Biochemist: The target is a DUF3471 domain-containing protein from Brevibacillus choshinensis: MSVTGVYEHQCYGTITISYIDGQLSMRYNGLVFVLKPMADSRFLATLDESYTLQFPISFQTNHEGMIVSLSAPFEPGEGAKPLVFTRKEMNSLPKWSDGHDG

The starting binder is a nanobody, numbered sequentially along its chain: QVQLVESGGGLVQAGDSLTLSCAASGRTSSIKIMGWFRQHPGKEREFVASIRSSDGSTYYADSVKGRFTISRDDVKNMVYLQMNSLKPEDTAVYYCAAALIFLSWSLSSSYLYWGQGTQVTVSS

Predicted structure:
């Protein structure tokens, strides 16, 4: 199951999951994180450079096994829940008015 | 991408007040949290205070609670640290820092952009 794609949150913007030089990566707010699987089906995001900044993310599937969203801990404060970014289809924006191969 | 420049440091006497300023430029709309850290001679940087961009909430190190206040001016892209009742142990280089994701109030590794620092010296 491919996790690559664009994931959006109305208030927190856009996460893009893709391969960069063969490495599964996450781009958010101008930063690039390397993603590595964790034992519990989550992925550990690590900042690409020599920093040790790390946090887990998880992907959610629907009843058909399709990846529909990802969760990230970008609200660590009091009682905050993980933020859910909804998977956007890999169409250009807005794809149906664009009319071209992408 | 983000540049930070501190100002306002200097030599003051114990009990005095001083305001530090941090001017942010570049991708300032992408900043999620800004903070102040300080470094005593020969020691690691330690957290002082931080302020969240989205709602202006603040967090302070215990050693400065009640004496220091962090604030911001979003129009000018400035963050301030008002330091009251200064003590000799507040003597340090003060650094402004910024992060593009909010993972922690106080961990320096969460902050990717740093100013060059401004010296505060408090004489007894």
């Amino acid at each position: 199951m491919s996790v690559t794609g664009v994931y959006e949150h109305q208030c927190y913007g856009t996460i893009t999951i893709s391969y960069i030089d063969g490495q599964l990566s996450m781009r958010y707010n101008g930063l690039v994180f390397v993603l590595k699987p964790m034992a519990d089906s989550r992925f550990l995001a690590t900042l690409d450079e020599s920093y040790t900044l790390q946090f887990p993310i998880s992907f959610q599937t629907n009843h058909e096994g399709m990846i529909v969203s990802l969760s990230a801990p970008f609200e660590p404060g009091e009682g905050a829940k993980p933020l859910v970014f909804t998977r956007k289809e890999m169409n250009s924006l807005p794809k149906w008015s664009d009319g071209h191969d992408g | 991408q983000v540049q930070l420049v501190e100002s306002g440091g200097g030599l003051v006497q114990a009990g005095d007040s001083l305001t530090l300023s941090c001017a942010a430029s570049g991708r300032t709309s992408s900043i999620k949290i800004m903070g102040w850290f300080r470094q005593h001679p020969g020691k690691e940087r330690e957290f002082v205070a931080s302020i969240r961009s989205s709602d202006g909430s603040t967090y302070y190190a215990d050693s400065v609670k009640g004496r220091f206040t962090i604030s911001r001016d979003d129009v000018k892209n400035m963050v301030y640290l008002q330091m009251n009742s200064l003590k000799p142990e507040d003597t340090a280089v003060y650094y402004c820092a910024a992060a593009l994701i909010f993972l922690s109030w106080s961990l320096s590794s969460s902050y990717l952009y740093w100013g060059q620092g401004t010296q505060v010296t408090v004489s007894s």

How does it sit?

Structural biologist: The structures are computed, so every effect on binding is a prediction rather than a measurement. The binder's CDR3 loop covers a hydrophobic patch: I101 meets target Y28, L31, F33 and F55, while L103 meets target L53, F55, P73 and F74. Binder L100, F102 and L112 add further packing. Binder R27, S30 and L100 hydrogen-bond to target N29, and R52 forms a salt bridge with target E75.

Biochemist: What do R27N and S30Q in CDR1 do to affinity?

Structural biologist: They are predicted to raise it. Position 27 gives up its hydrogen bond to the backbone of target N29, but Q30 now bonds to that backbone and packs against the residue, keeping its own main-chain bond. Glutamine's longer reach may explain the gain. This becomes the parent, the design that new substitutions build on.

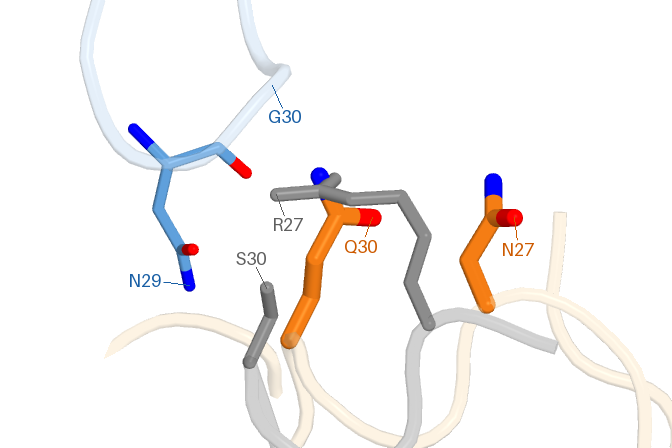
S30Q and R27N near target N29 and G30, with old side chains gray, new ones orange and target residues blue. These views use one predicted model apiece and draw its polar contacts as dashes; the text goes by what most predictions agree on, which may be fewer bonds.

Biochemist: Are S104L and S109T in CDR3 bad news for binding?

Structural biologist: Yes, very bad in the prediction. Binder S104 only grazes target P76, and S109 target T52 and L53, yet the variant has no reliable placement. Such light contacts don't explain the loss.

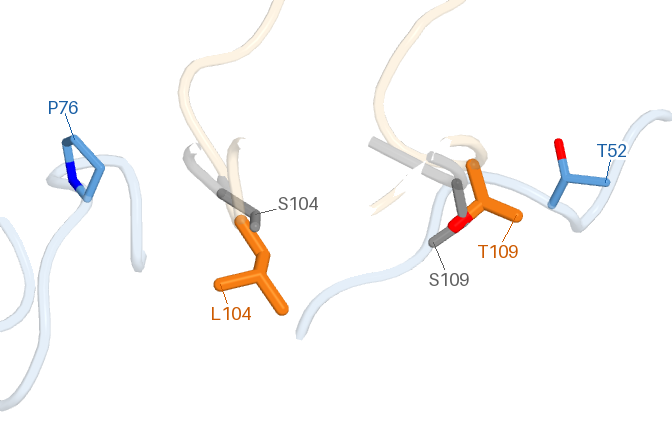
S109T and S104L with target T52 and P76.

Biochemist: Does binding go down after F102V and S110W?

Structural biologist: Yes, predicted binding falls sharply, with no dependable bound structure. Valine may reach target P76 less well than phenylalanine, or tryptophan may crowd target L53, which the serine just brushes.

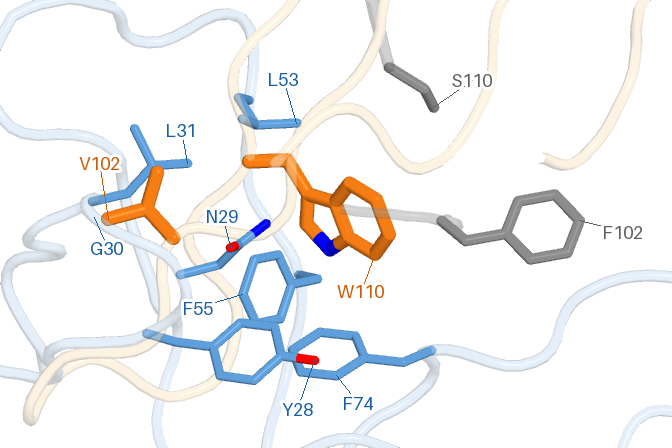
S110W and F102V overlaid on the parent's pose, with target L31, L53, F55 and F74.

Biochemist: Do I101Y and F102M favour binding or disfavour it?

Structural biologist: They strongly disfavour it in the model, which finds no convincing fit. The parent's I101 nestles among target Y28, L31, F33, F55 and F74, where a larger, more polar tyrosine may not fit. The ring against target P76 disappears too, so the cause is uncertain.

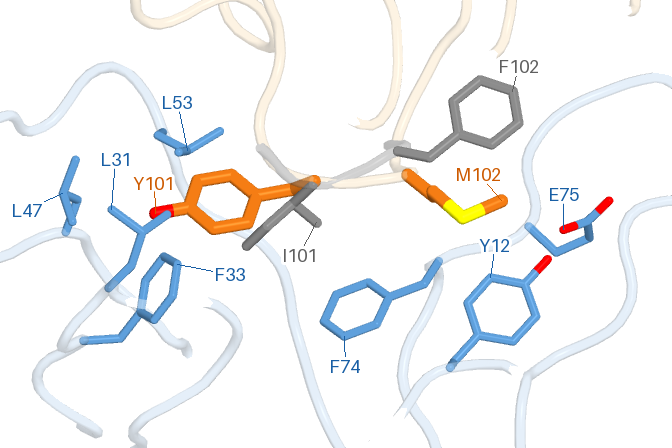
I101Y and F102M on the parent's pose, with target L31, F33 and F74.

Biochemist: Could F102L and W105Y weaken the interaction?

Structural biologist: Unlikely; they are expected to strengthen it. L102 keeps the packing against target P76, and Y105 joins in where tryptophan has no lasting contact. Aromatic rings stack well on proline, which may be the benefit. Both substitutions enter the parent.

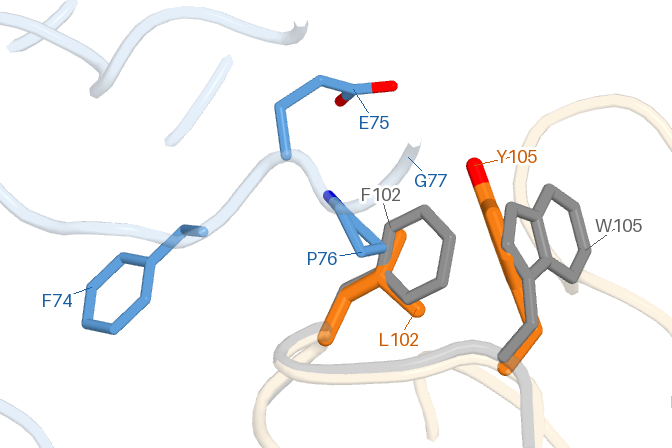
F102L and W105Y beside target F74 through G77.

Biochemist: What do L107K and Y111H do to affinity?

Structural biologist: They greatly reduce predicted affinity and leave the binding mode unresolved. Neither CDR3 residue steadily touches the target in the parent, so contacts offer no explanation. They might support the loop's shape.

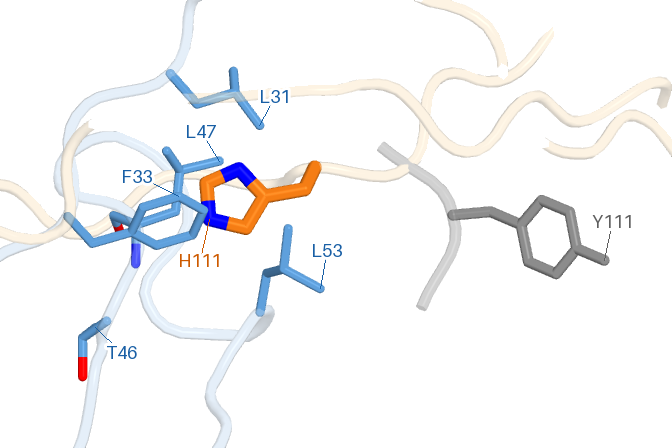
Y111H on the parent's pose, with target L31, L47 and L53.

Biochemist: Are L102G and Y105R bad news?

Structural biologist: Yes, modelled binding is weaker. R105 still lies against target P76, but G102 trades that packing for a main-chain hydrogen bond with target E75. Elsewhere, binder R52 loses a hydrogen bond to target Y12, and I101 loses target F55. Flexible glycine may let the loop shift.

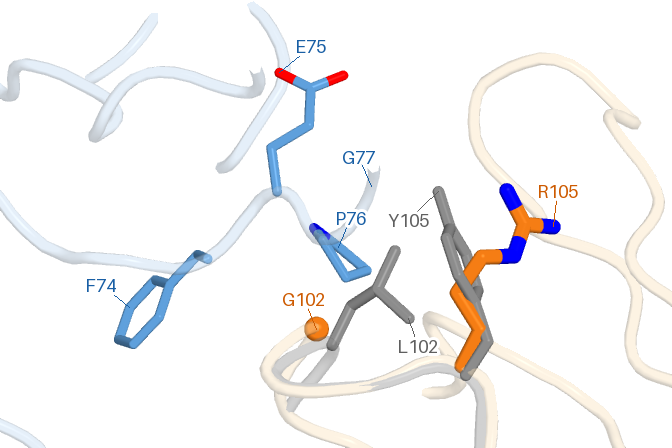
L102G and Y105R beside target E75 and P76.

Biochemist: Does binding drop with Q30L and K32S?

Structural biologist: Yes, it is predicted to drop steeply. L30 retains its main-chain bond to target N29 but loses glutamine's additional hydrogen bond and packing. S32 also loses lysine's faint contact with target Y28 and N29. Leucine's lack of a polar tip is a plausible cause.

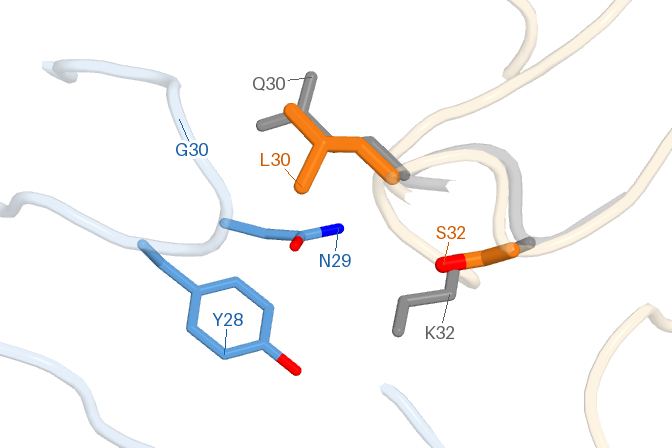
Q30L and K32S with target Y28, N29 and G30.

Biochemist: Do Y105F and S110R favour binding or disfavour it?

Structural biologist: Neither, it seems from the prediction. F105 rests on target P76 as tyrosine does, suggesting the hydroxyl is dispensable. Position 110 goes from brushing target L53 to hydrogen-bonding the backbone of target Q54, without net benefit. The parent stays.

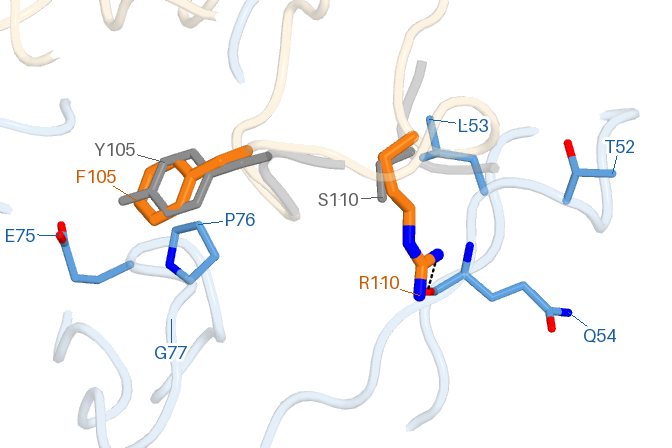
Y105F and S110R with target L53, Q54 and P76.

Biochemist: Could L103M and S104D weaken the interaction?

Structural biologist: Yes, the expected weakening is large. Where L103 touches target L53, F55, P73 and F74, methionine keeps only F55, which binder I101 now loses. D104 gives up serine's slight touch on target P76. Branched leucine probably fills this hollow better, though the new charge may also hurt.

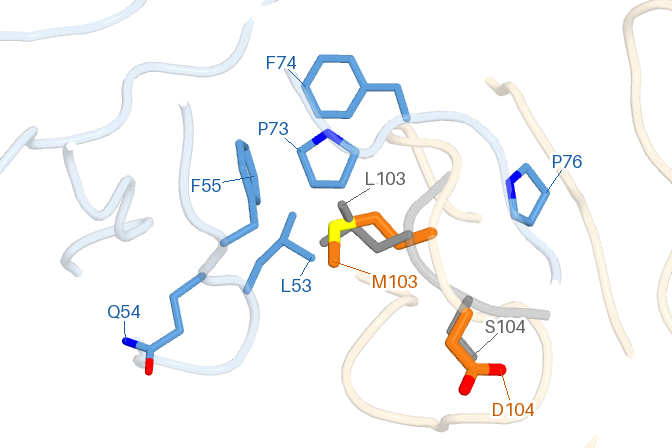
L103M and S104D with target L53, F55, P73, F74 and P76.

Biochemist: What do L102F and Y105D do to affinity?

Structural biologist: They cut computed affinity severely. Position 102 moves from target P76 to target Y12 and F74, D105 hardly reaches the proline, and binder R52 loses its salt bridge. Since F102 is tolerated in the starting design, I suspect aspartate, which has no ring and brings negative charge near target E75.

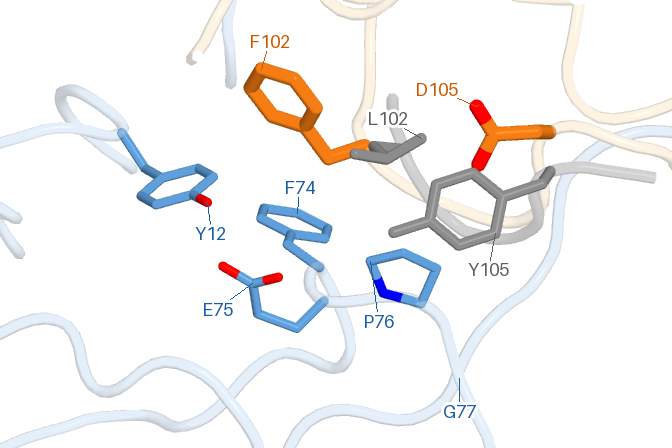
L102F and Y105D with target Y12, F74, E75 and P76.

Biochemist: Are L103S and S110G bad news for the complex?

Structural biologist: Yes, predicted binding is far worse, with no trustworthy arrangement. Small, polar serine probably cannot replace leucine among target L53, F55, P73 and F74. Glycine at 110, beside target L53, may also loosen the loop.

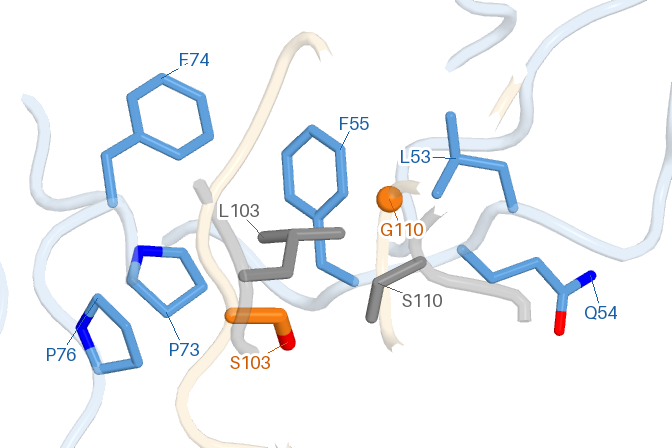
L103S and S110G on the parent's pose, with target L53, F55, P73 and F74.

Biochemist: Does binding go down after I101V and L112F?

Structural biologist: Yes, a long way in the model, which cannot place the binder with confidence. Valine may underfill the space among target L31, F33, F55 and F74, while phenylalanine may be too bulky for leucine's spot against target L31 and L47.

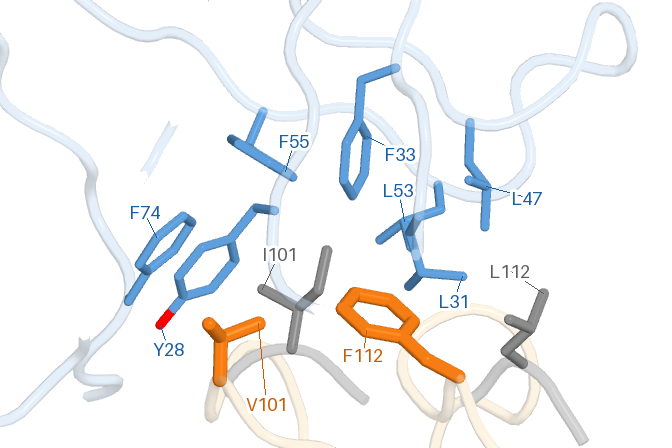
I101V and L112F with target L31, F33, L47, F55 and F74.

Biochemist: Do Q30S and R52S favour binding or disfavour it?

Structural biologist: They are predicted to disfavour it heavily. S30 keeps only the main-chain bond to target N29. In CDR2, S52 loses both the salt bridge to target E75 and the hydrogen bond to target Y12. Serine seems too short for either job, and it lacks arginine's charge.

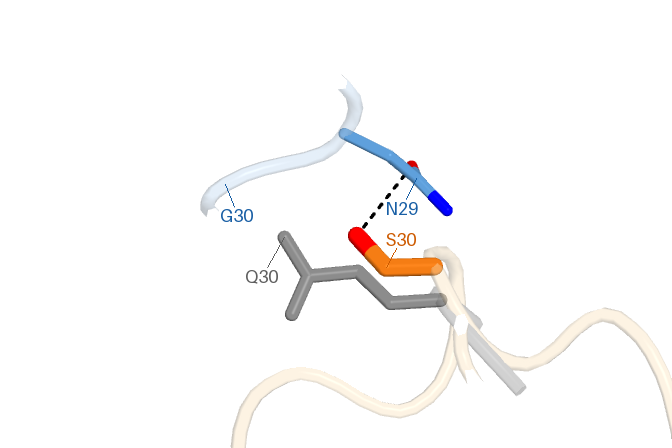
Q30S beside target N29 and G30.

Biochemist: Could I101V and S104M weaken the interaction?

Structural biologist: Yes, it is expected to be much weaker, and no clear docking emerges. Valine again trims the side chain in the target's aromatic cluster, while methionine adds bulk where serine skims target P76. Every pair altering 101 or 104 so far fares badly, but none isolates either position.

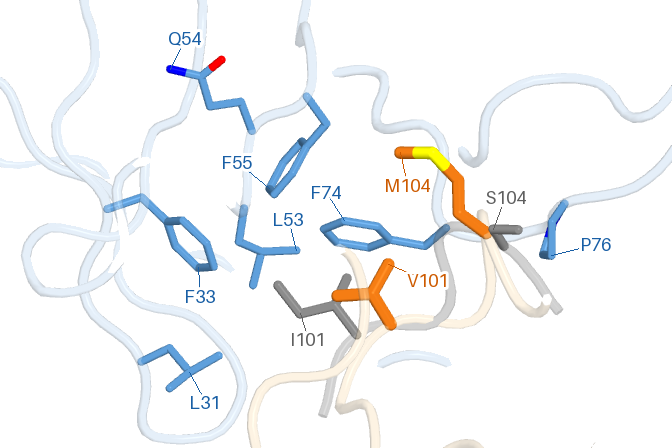
I101V and S104M on the parent's pose, with target F33, F55, F74 and P76.

Biochemist: What do I33A and L100P do to affinity?

Structural biologist: They raise predicted affinity. P100 keeps leucine's main-chain bond to target N29 and its packing against target L31, and adds target L53. Binder S109 gains a backbone-to-backbone hydrogen bond with that same L53. Proline may stiffen CDR3 in a suitable shape. Binder position 33 has no steady contact before or after, though it could help indirectly. Both are carried forward.

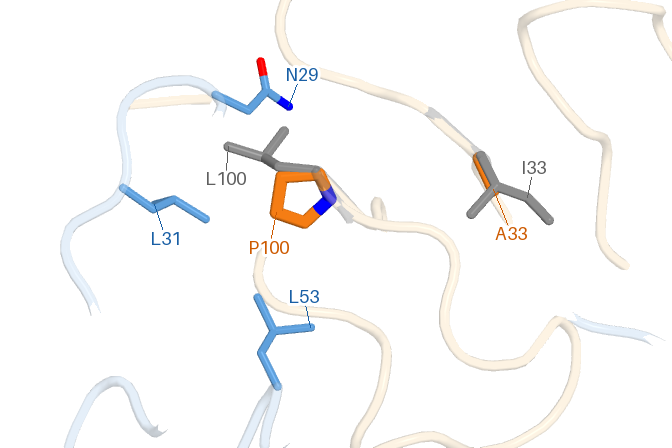
L100P and I33A with target N29, L31 and L53.

Biochemist: Are N27R and Y111H bad news for binding?

Structural biologist: Yes, the computed loss is large, and the binder's position becomes uncertain. The parent's N27 has no stable target contact, and Y111 only skims target T52 and L53, so the contacts explain little.

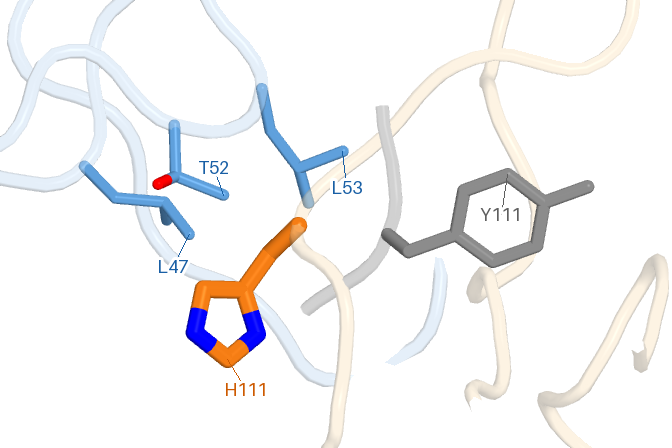
Y111H on the parent's pose, with target L47, T52 and L53.

Biochemist: Does binding fall with L107K and Y111H on this parent?

Structural biologist: Yes, predicted binding again falls drastically, without a credible complex. Binder L107 makes no lasting contact, and Y111 is only at the fringe of target T52 and L53. The recurring Y111H is a suspect, perhaps acting through loop shape.

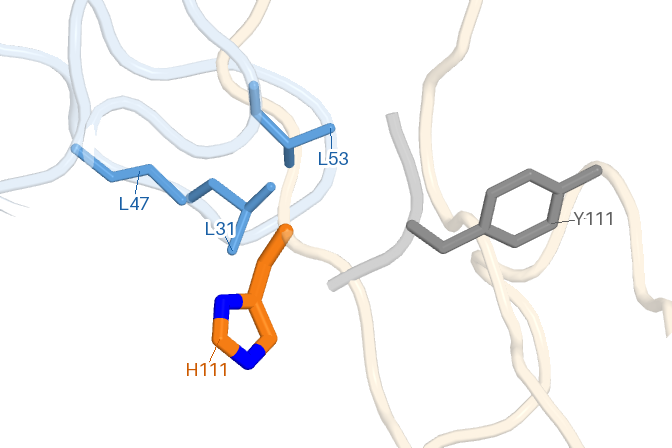
Y111H on the parent's pose, with target L31, L47 and L53.

Biochemist: Do N27R and S108A favour binding or disfavour it?

Structural biologist: Neither; modelled binding is about level, so the parent stays. R27 gains only a glancing contact with target G30, and position 108 has no steady contact either way. Tolerance of N27R here adds to the suspicion of Y111H in their shared step.

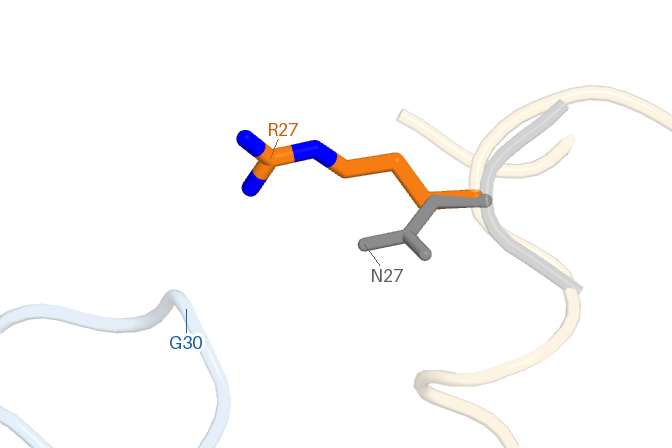
N27R near target G30.

Biochemist: Which design comes out best overall?

Structural biologist: The one carrying R27N, S30Q, I33A, L100P, F102L and W105Y. It is predicted to bind far better than the start, with a confidently modelled interface: QVQLVESGGGLVQAGDSLTLSCAASGNTSQIKAMGWFRQHPGKEREFVASIRSSDGSTYYADSVKGRFTISRDDVKNMVYLQMNSLKPEDTAVYYCAAAPILLSYSLSSSYLYWGQGTQVTVSS

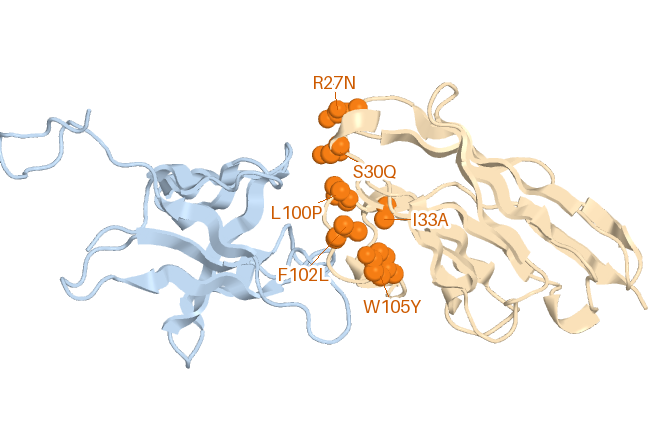
The final complex, with the target pale blue, the binder pale orange and side chains that differ from the start as orange spheres.

Biochemist: So what does this target want from a binder?

Structural biologist: The predictions favour closely fitted aliphatic side chains on the target's hydrophobic patch: isoleucine at binder position 101, leucine at 103 and 112, and proline at 100, with the backbone of 109 bonded to target L53. Against target P76 they favour leucine at 102 and tyrosine or phenylalanine at 105. The polar contacts suit long side chains, with glutamine at 30 for target N29 and arginine at 52 for target Y12 and E75.

Because the substitutions come in pairs, individual preferences remain inferences. With that caution, the predictions argue against resizing 101 or 112, replacing leucine at 103, enlarging serine at 104 or removing the polar groups at 30 and 52. They also discourage glycine at 102, aspartate at 105 and histidine at 111, even though that last position hardly meets the target.